A minibinder against a bacterial secondary thiamine-phosphate synthase enzyme

A phenylalanine projects from a helix of the target, a bacterial secondary thiamine-phosphate synthase enzyme, close to its C-terminal strand. An 81-residue minibinder is modelled over this ring. All structures and effects on binding described here come from prediction, and none from laboratory measurement.

Target sequence: MVVQTDQRMELVDLTLQVMELVRRFNIREGLVSLWSMHTTCSLFINEFQTALLSDIRRFLEQTVARDAEWMHNDPNHSDCDRMNADSHLRALLLGHNLTLQVSGGEVVLGQWQRILMAELDGPRARSLRIQIFGIS

Starting binder: DDDDDDEDRRLIQEKLDSGLELGEEIAANNENVVSYEVEEDDRRIVVTVTVKDDDGETTTIIDVLVNDDGDGIFIDIELEQ

Co-folded model of the target and the binder:
Amino acid sequence: MVVQTDQRMELVDLTLQVMELVRRFNIREGLVSLWSMHTTCSLFINEFQTALLSDIRRFLEQTVARDAEWMHNDPNHSDCDRMNADSHLRALLLGHNLTLQVSGGEVVLGQWQRILMAELDGPRARSLRIQIFGIS
Amino acid sequence: DDDDDDEDRRLIQEKLDSGLELGEEIAANNENVVSYEVEEDDRRIVVTVTVKDDDGETTTIIDVLVNDDGDGIFIDIELEQ
Repeated sequence: MVVQTDQRMELVDLTLQVMELVRRFNIREGLVSLWSMHTTCSLFINEFQTALLSDIRRFLEQTVARDAEWMHNDPNHSDCDRMNADSHLRALLLGHNLTLQVSGGEVVLGQWQRILMAELDGPRARSLRIQIFGIS
Repeated sequence: DDDDDDEDRRLIQEKLDSGLELGEEIAANNENVVSYEVEEDDRRIVVTVTVKDDDGETTTIIDVLVNDDGDGIFIDIELEQ
């Protein structure tokens, strides 16, 4: 699954795309594994609501300051010129994979739960690897 | 004898066809398909779609494996650049 992002930090709701895979293959019972293939792209479960998305951004910015003296940003200690140590550390807080349950032909989610991808060093095309084990 | 090939074959083929349809959808939604390859076996299909855009080539690999009875499935969707 490829997700093109447009901002440095951006949250994307993947819920409908994952549900479509389960429907397309008629999975009745099983597991869906989502795996981010990037160290600055995270996967997590939360509410997808405008105010909360702003709070998540603020939380990450306050917890991991971009302008702190991170060694990964220092050319004396790192070959990387993206100046993205904050992106890596924020990704560490959110995680990089999800396992979702399928029951009765549906992805098991609470009423307010959405499958979210965090772009933390965009804009970029982001790759997710998907594995599904199931029965129909 | 538990060898009712008609129903098991139908269940297997439906799942393999779903993999093929996903590959066809990816190809149809992109303007510049560089390659489109299908390898199909009795209980497995691998669909490989390569598209080119402004940022380069992206390859999607859809690997669908079905058990002998046709009710068990494993799907692996991988992206390479």

That phenylalanine is target F25. The binder's first helix covers it and neighbouring R24, while the binder's fourth strand pairs with target I130, I132 and G134 through backbone hydrogen bonds. Each variant is made from the best design so far, the incumbent, and compared with it.

The first variant combines S18A, V34L, D71R and I75V. Binder S18, in the first helix, rests on target R24 and F25 and hydrogen bonds to the R24 backbone. V34, in the first strand, has no lasting target contact. Loop residue D71 shares a backbone hydrogen bond with target S136, and I75, in the fourth strand, touches target F25 and pairs with and packs against I132. The predicted effect is positive, and all four replacements enter the incumbent. A18 keeps the packing without the hydrogen bond, while the others behave as their predecessors did. These contacts do not explain the gain, and no single replacement can be credited.

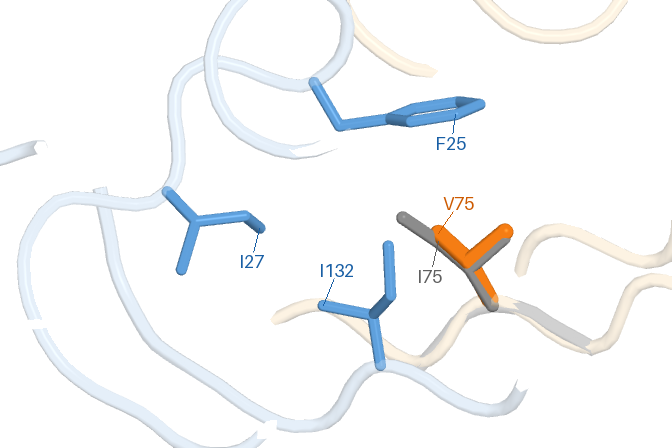
Binder I75V near target F25, I27 and I132, with the old side chain gray, the new one orange and target residues blue. Each close-up shows one of several predicted models, with close polar atoms joined by dashes; a bond that most other predictions lack is treated as absent in the text.

Next come L22F, E25A, R71K and V75R. In the binder's first helix, L22 covers target R24 and F25, and E25 forms a salt bridge with R24. Binder R71 holds the backbone bond to S136, and V75 lies against F25 and I132. The predicted effect is strongly negative, with no reliable bound arrangement. Putting arginine among nonpolar side chains is a plausible cause, though the removed salt bridge or bulkier residue 22 could also matter.

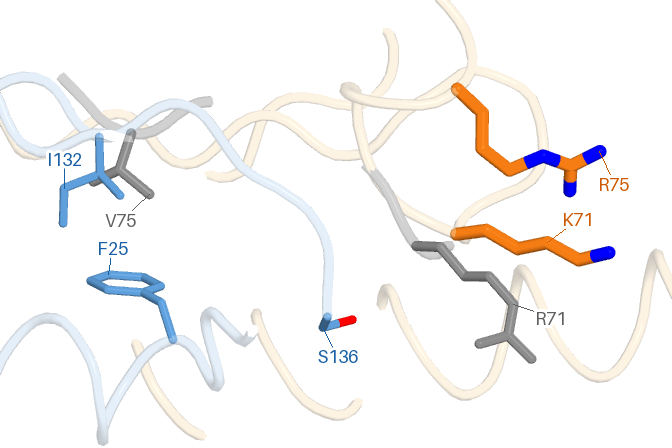
Binder V75R and R71K, overlaid on the earlier design's pose, with target F25, I132 and S136.

I77L is tried alone. Binder I77, in the fourth strand, contacts target L21 and pairs with the backbone of I130. The result is a large negative predicted effect, and the binder cannot be placed with confidence. Isoleucine branches next to the backbone and generally suits strands better than leucine, but that is only a tentative explanation for so great a change.

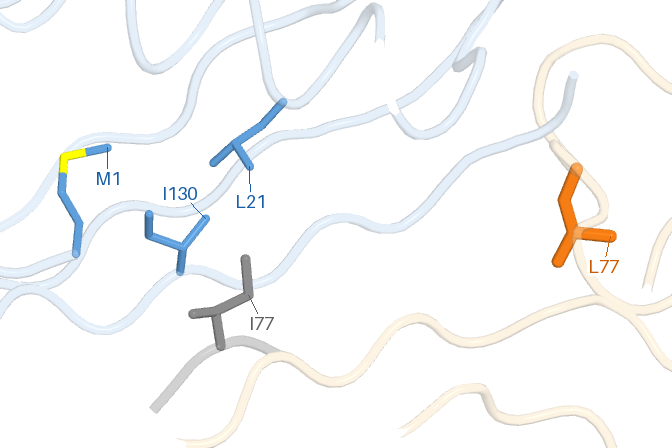
Binder I77L, overlaid on the earlier design's pose, with target M1, L21 and I130.

E78L replaces a fourth-strand glutamate that lies along target R129 and forms a salt bridge with it. The predicted effect is neutral, so E78 stays. Leucine still leans on the arginine without pairing with its charge. This salt bridge seems dispensable, perhaps because binder D76 also pairs with R129.

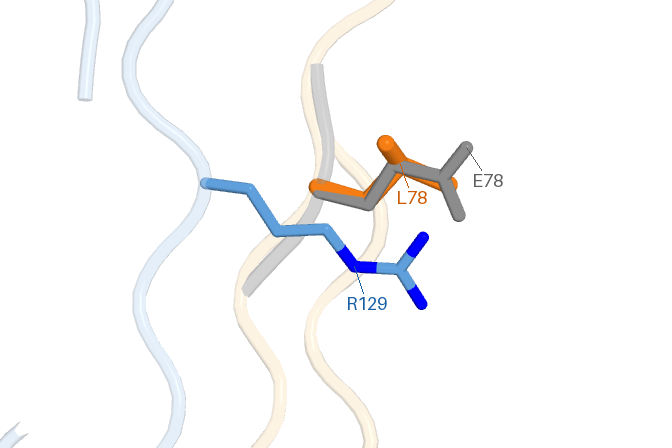
Binder E78L beside target R129.

L79V shortens a residue near the end of the same binder strand, where leucine touches target M1 and V2. Here the predicted effect is positive, and V79 joins the incumbent. Valine keeps those contacts and adds target S127. Its compact, strand-favoring shape may let this end of the binder settle closer to the target.

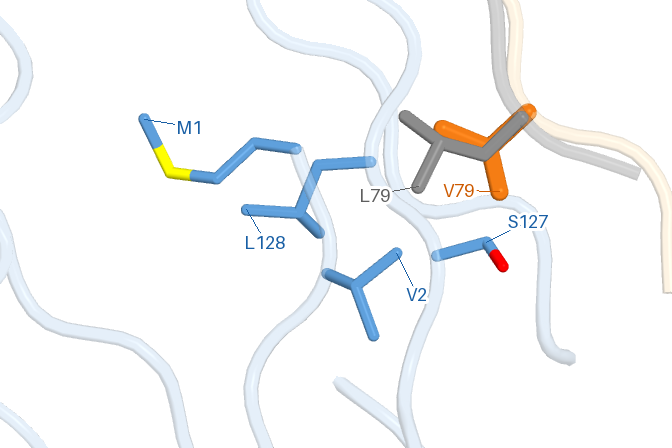
Binder L79V among target M1, V2, S127 and L128.

D54N removes a charge from a binder loop that has no persistent contact with the target. The predicted effect is negligible, and the incumbent stands. Asparagine makes no lasting contact either, which probably explains the indifference.

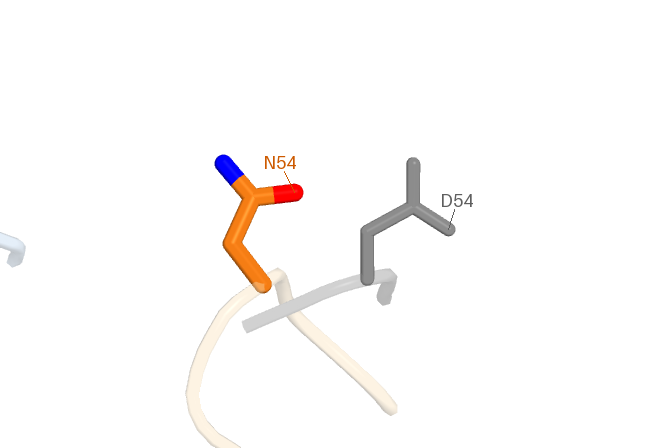
Binder D54N, with no target residue near enough to be drawn.

The next variant carries K15A, V64S, F74S and D76I. Binder K15, in the first helix, hydrogen bonds to target S136, and V64, in the third strand, touches F25. On the fourth strand, F74 lies across target Q131 and F133, while D76 contacts Q131 and forms a salt bridge with R129. Together they have a negative predicted effect. A15 and S64 only graze F25, S74 keeps just F133, and I76 keeps just Q131. Binder I73 also loses its packing against G134, and V75 against I132. The interface appears to loosen broadly, with no one replacement identifiable as the cause.

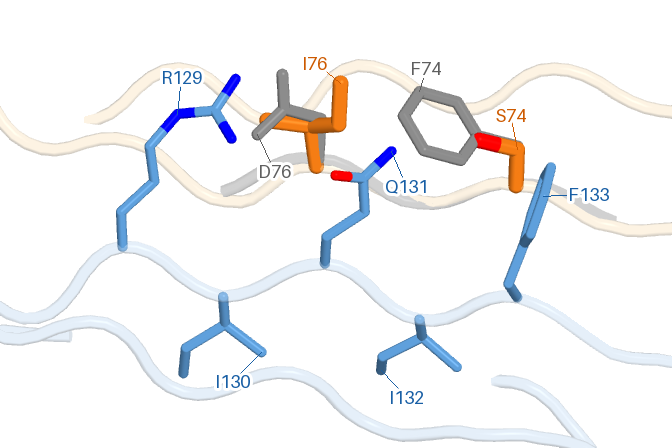
Binder D76I and F74S along target R129, I130, Q131, I132 and F133.

I77L is now tried on the incumbent containing V79, where binder I77 still touches target L21 and pairs with I130. This time the predicted effect is neutral, and isoleucine is retained. Leucine preserves both interactions and also packs against I130. The earlier collapse therefore reflects no general ban on leucine. Nearby V79 may make the strand more tolerant, or the prediction may simply be unstable for this replacement.

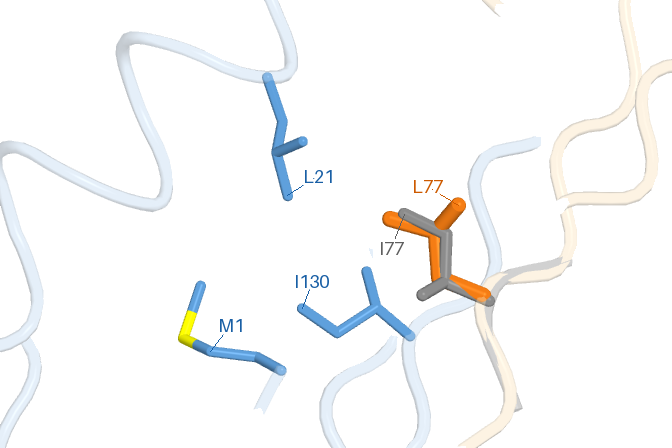
Binder I77L with target M1, L21 and I130.

V64W, I73V, V75S and I77W are made together. Binder V64, I73 and V75 all touch target F25, and I77 touches L21. The latter three also pair with target G134, I132 and I130, respectively. The predicted effect is severely negative, leaving no trustworthy model of the complex. Two tryptophans may crowd this nonpolar face while serine strips it of packing, but their contributions cannot be separated.

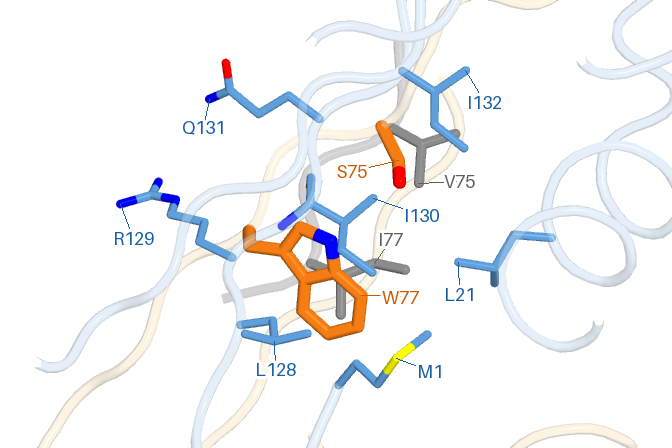
Binder I77W and V75S, overlaid on the earlier design's pose, with target M1, L21 and L128 through I132.

I73V is then taken by itself. Binder I73 rests against target F25 and G134 and hydrogen bonds to the G134 backbone. The predicted effect is essentially nil, and I73 remains. Valine gives up the packing but keeps the backbone bond, suggesting that strand pairing matters more here than the extra carbon. This replacement alone is unlikely to explain the preceding result.

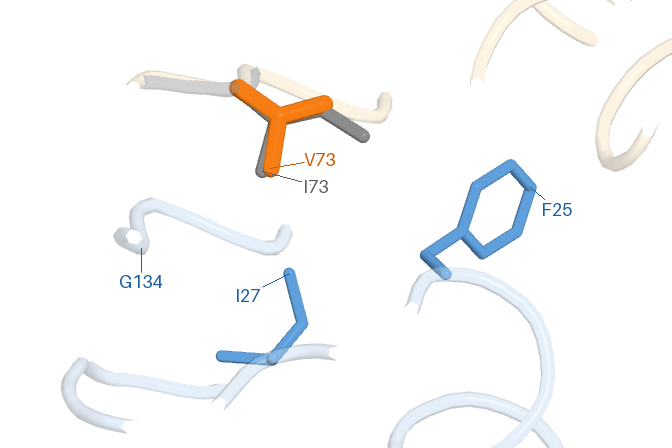
Binder I73V near target F25, I27 and G134.

Another variant brings A18D, F74Y, I77M and Q81F. Binder A18 sits on target R24 and F25, F74 on Q131 and F133, and I77 on L21, while terminal Q81 hydrogen bonds to S127. For this set the predicted effect is negative. D18 loses R24 despite their opposite charges. Y74 adds a hydrogen bond to Q131, M77 keeps the isoleucine's contacts, and F81 trades its hydrogen bond for packing against target V2, A125 and S127. A carboxylate against the F25 ring may cost more than the new contacts return, though it is not tested alone.

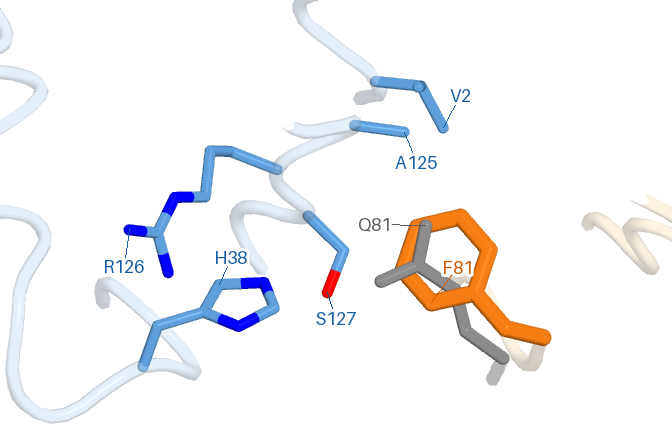
Binder Q81F with target V2, H38, A125, R126 and S127.

K15W, G19I, E21I and I73T mostly concern the binder's first helix. There K15 hydrogen bonds to target S136, G19 brushes F25 and E21 brushes R24, while I73 in the fourth strand contacts F25 and G134. A large negative predicted effect follows, and the binder's position becomes uncertain. Isoleucine may not fit where glycine lay so near F25, but any of the other replacements could contribute.

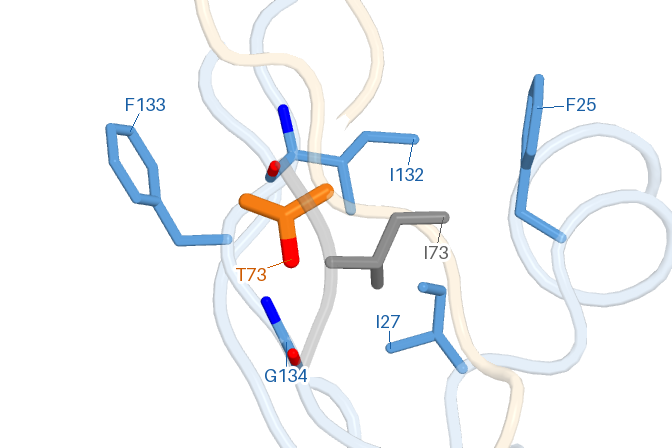
Binder I73T, overlaid on the earlier design's pose, with target F25, I27, I132, F133 and G134.

K15E, E21V, V64L and F74Y follow. Binder K15 bonds to target S136, E21 only skims R24, V64 touches F25, and F74 spans Q131 and F133. The predicted effect comes out negative. E15, V21 and L64 keep their predecessors' contacts, and Y74 retains F133 but swaps packing on Q131 for a hydrogen bond. Binder I73 leaves its packing with F25 and G134 for I27 and S136, and binder G70 gains a backbone hydrogen bond to S136. This shift may signal a poorer fit, although I73V loses the same packing without a predicted cost.

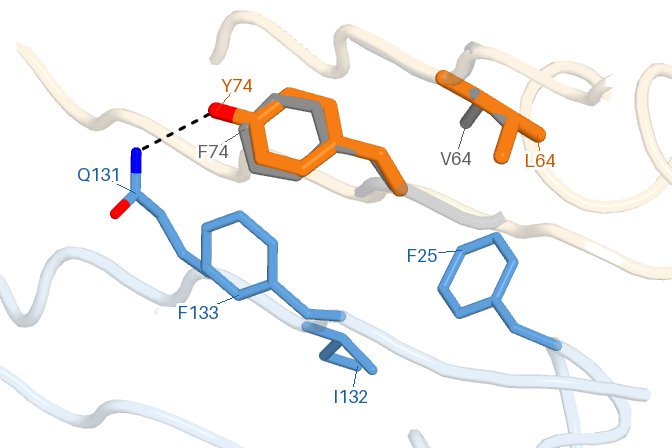
Binder F74Y and V64L with target F25, Q131, I132 and F133.

I77F puts a ring in place of the binder isoleucine that contacts target L21 and pairs with I130. Its predicted effect is negative. The backbone bond survives, but phenylalanine lies against target M1 and I130 and no longer meets L21. The rigid ring probably fits poorly into the space beside L21, which the aliphatic side chains can reach.

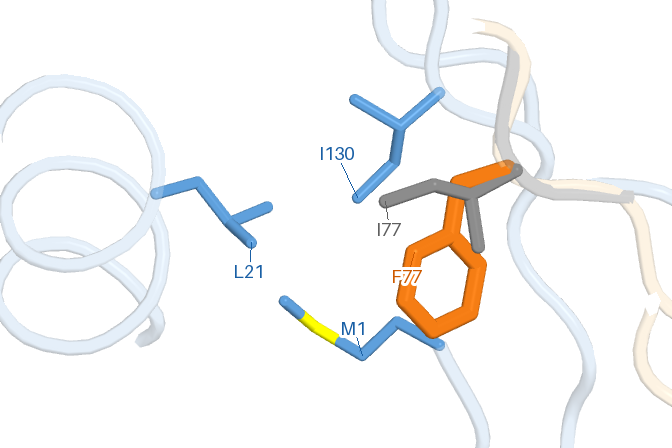
Binder I77F with target M1, L21 and I130.

D55G removes the side chain of a binder loop residue with no sustained target contact. The predicted effect is neutral, so D55 is kept. Glycine likewise stays out of the interface, and this loop seems to have little bearing on the modelled binding.

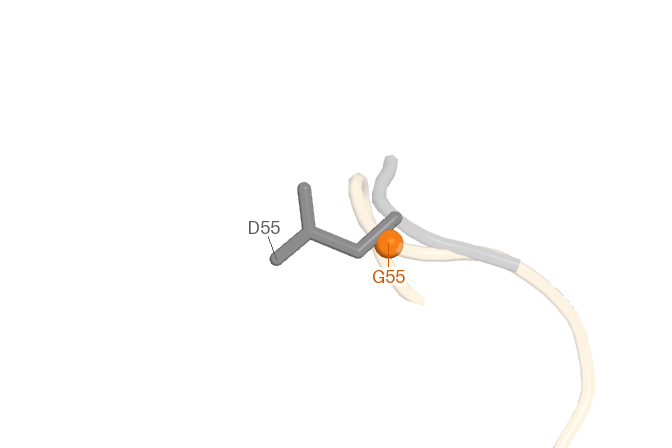
Binder D55G, with no target residue close enough to appear.

R71L, V75L, I77L and E78I change the binder's fourth strand and the loop before it. R71 bonds to the backbone of target S136, V75 touches F25 and I132, I77 touches L21, and E78 pairs with R129. The predicted effect is strongly negative, and no dependable complex emerges. Leucines at both 75 and 77 may disturb the strand's fit, but the variable behaviour of I77L alone makes this uncertain.

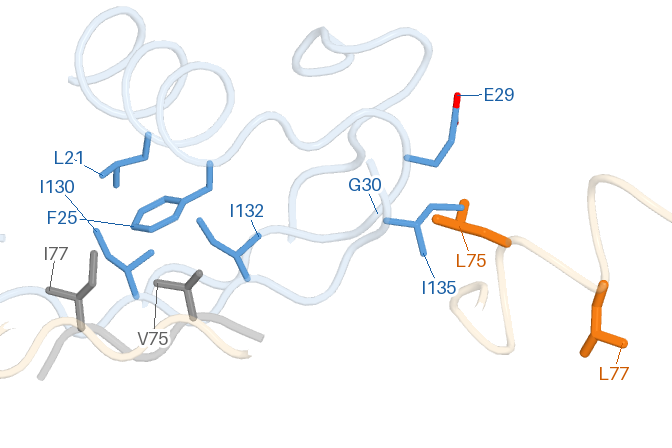
Binder V75L and I77L, overlaid on the earlier design's pose, with target L21, F25, E29, G30, I130, I132 and I135.

V64Y, F74S, D76Y and I77W are combined. Binder V64 contacts target F25, F74 covers Q131 and F133, D76 meets Q131 and the charge of R129, and I77 contacts L21. The predicted effect is large and negative, with the binder's placement unresolved. Tryptophan at 77 is suspect given the phenylalanine result, yet both faces of the strand change here, so the cause remains open.

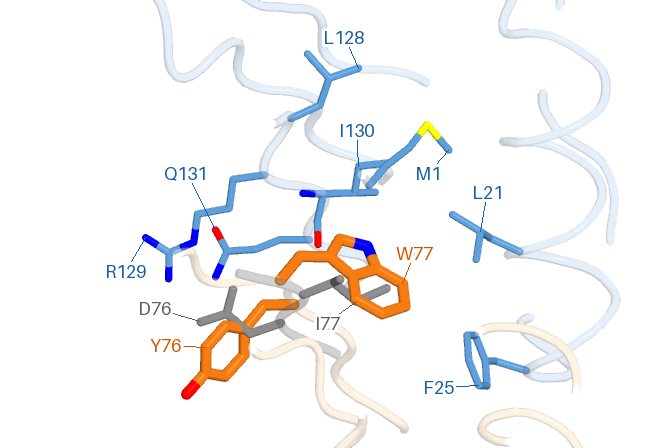
Binder I77W and D76Y with target M1, L21, F25 and L128 through Q131.

The best design overall carries S18A, V34L, D71R, I75V and L79V. It is predicted to improve on the starting binder, and its interface is modelled with confidence.

Final binder: DDDDDDEDRRLIQEKLDAGLELGEEIAANNENVLSYEVEEDDRRIVVTVTVKDDDGETTTIIDVLVNDDGRGIFVDIEVEQ

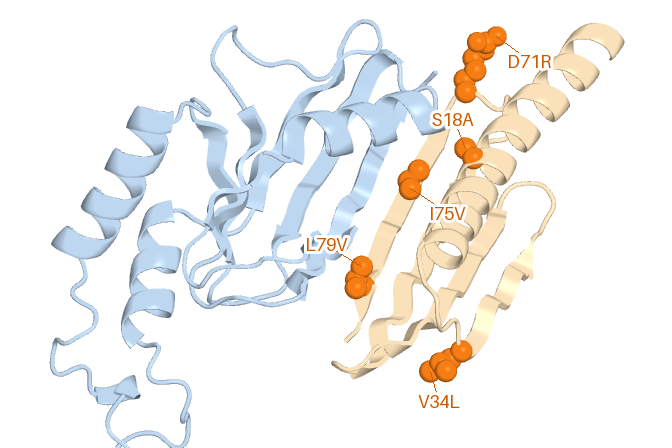
The final complex, with the target pale blue, the binder pale orange and side chains that differ from the start as orange spheres.

For this target, the predictions favor a binder strand paired with the backbone of I130, I132 and G134, with compact aliphatic side chains facing the target's helix. That means isoleucine or valine at binder 73, valine at 75 as in the best design, and isoleucine at 77 against target L21, where leucine gives mixed results. Valine at 79, meeting target M1, V2 and S127, is the only replacement with a positive predicted effect on its own. Binder A18, L22 and V64 complete the nonpolar cover over target F25.

Around this core, the favored design keeps binder F74 across target Q131 and F133, acidic E25 and D76 opposite R24 and R129, and hydrogen bonds from K15 and the backbone of R71 to S136 and from Q81 to S127. None of these is tested alone. The E78 salt bridge appears optional, and the replacements at loop positions 54 and 55 make no predicted difference. The predictions disfavor an aromatic ring at binder 77 and, less certainly because the evidence comes from combined replacements, charged, polar or bulky substitutes in the cluster around target F25.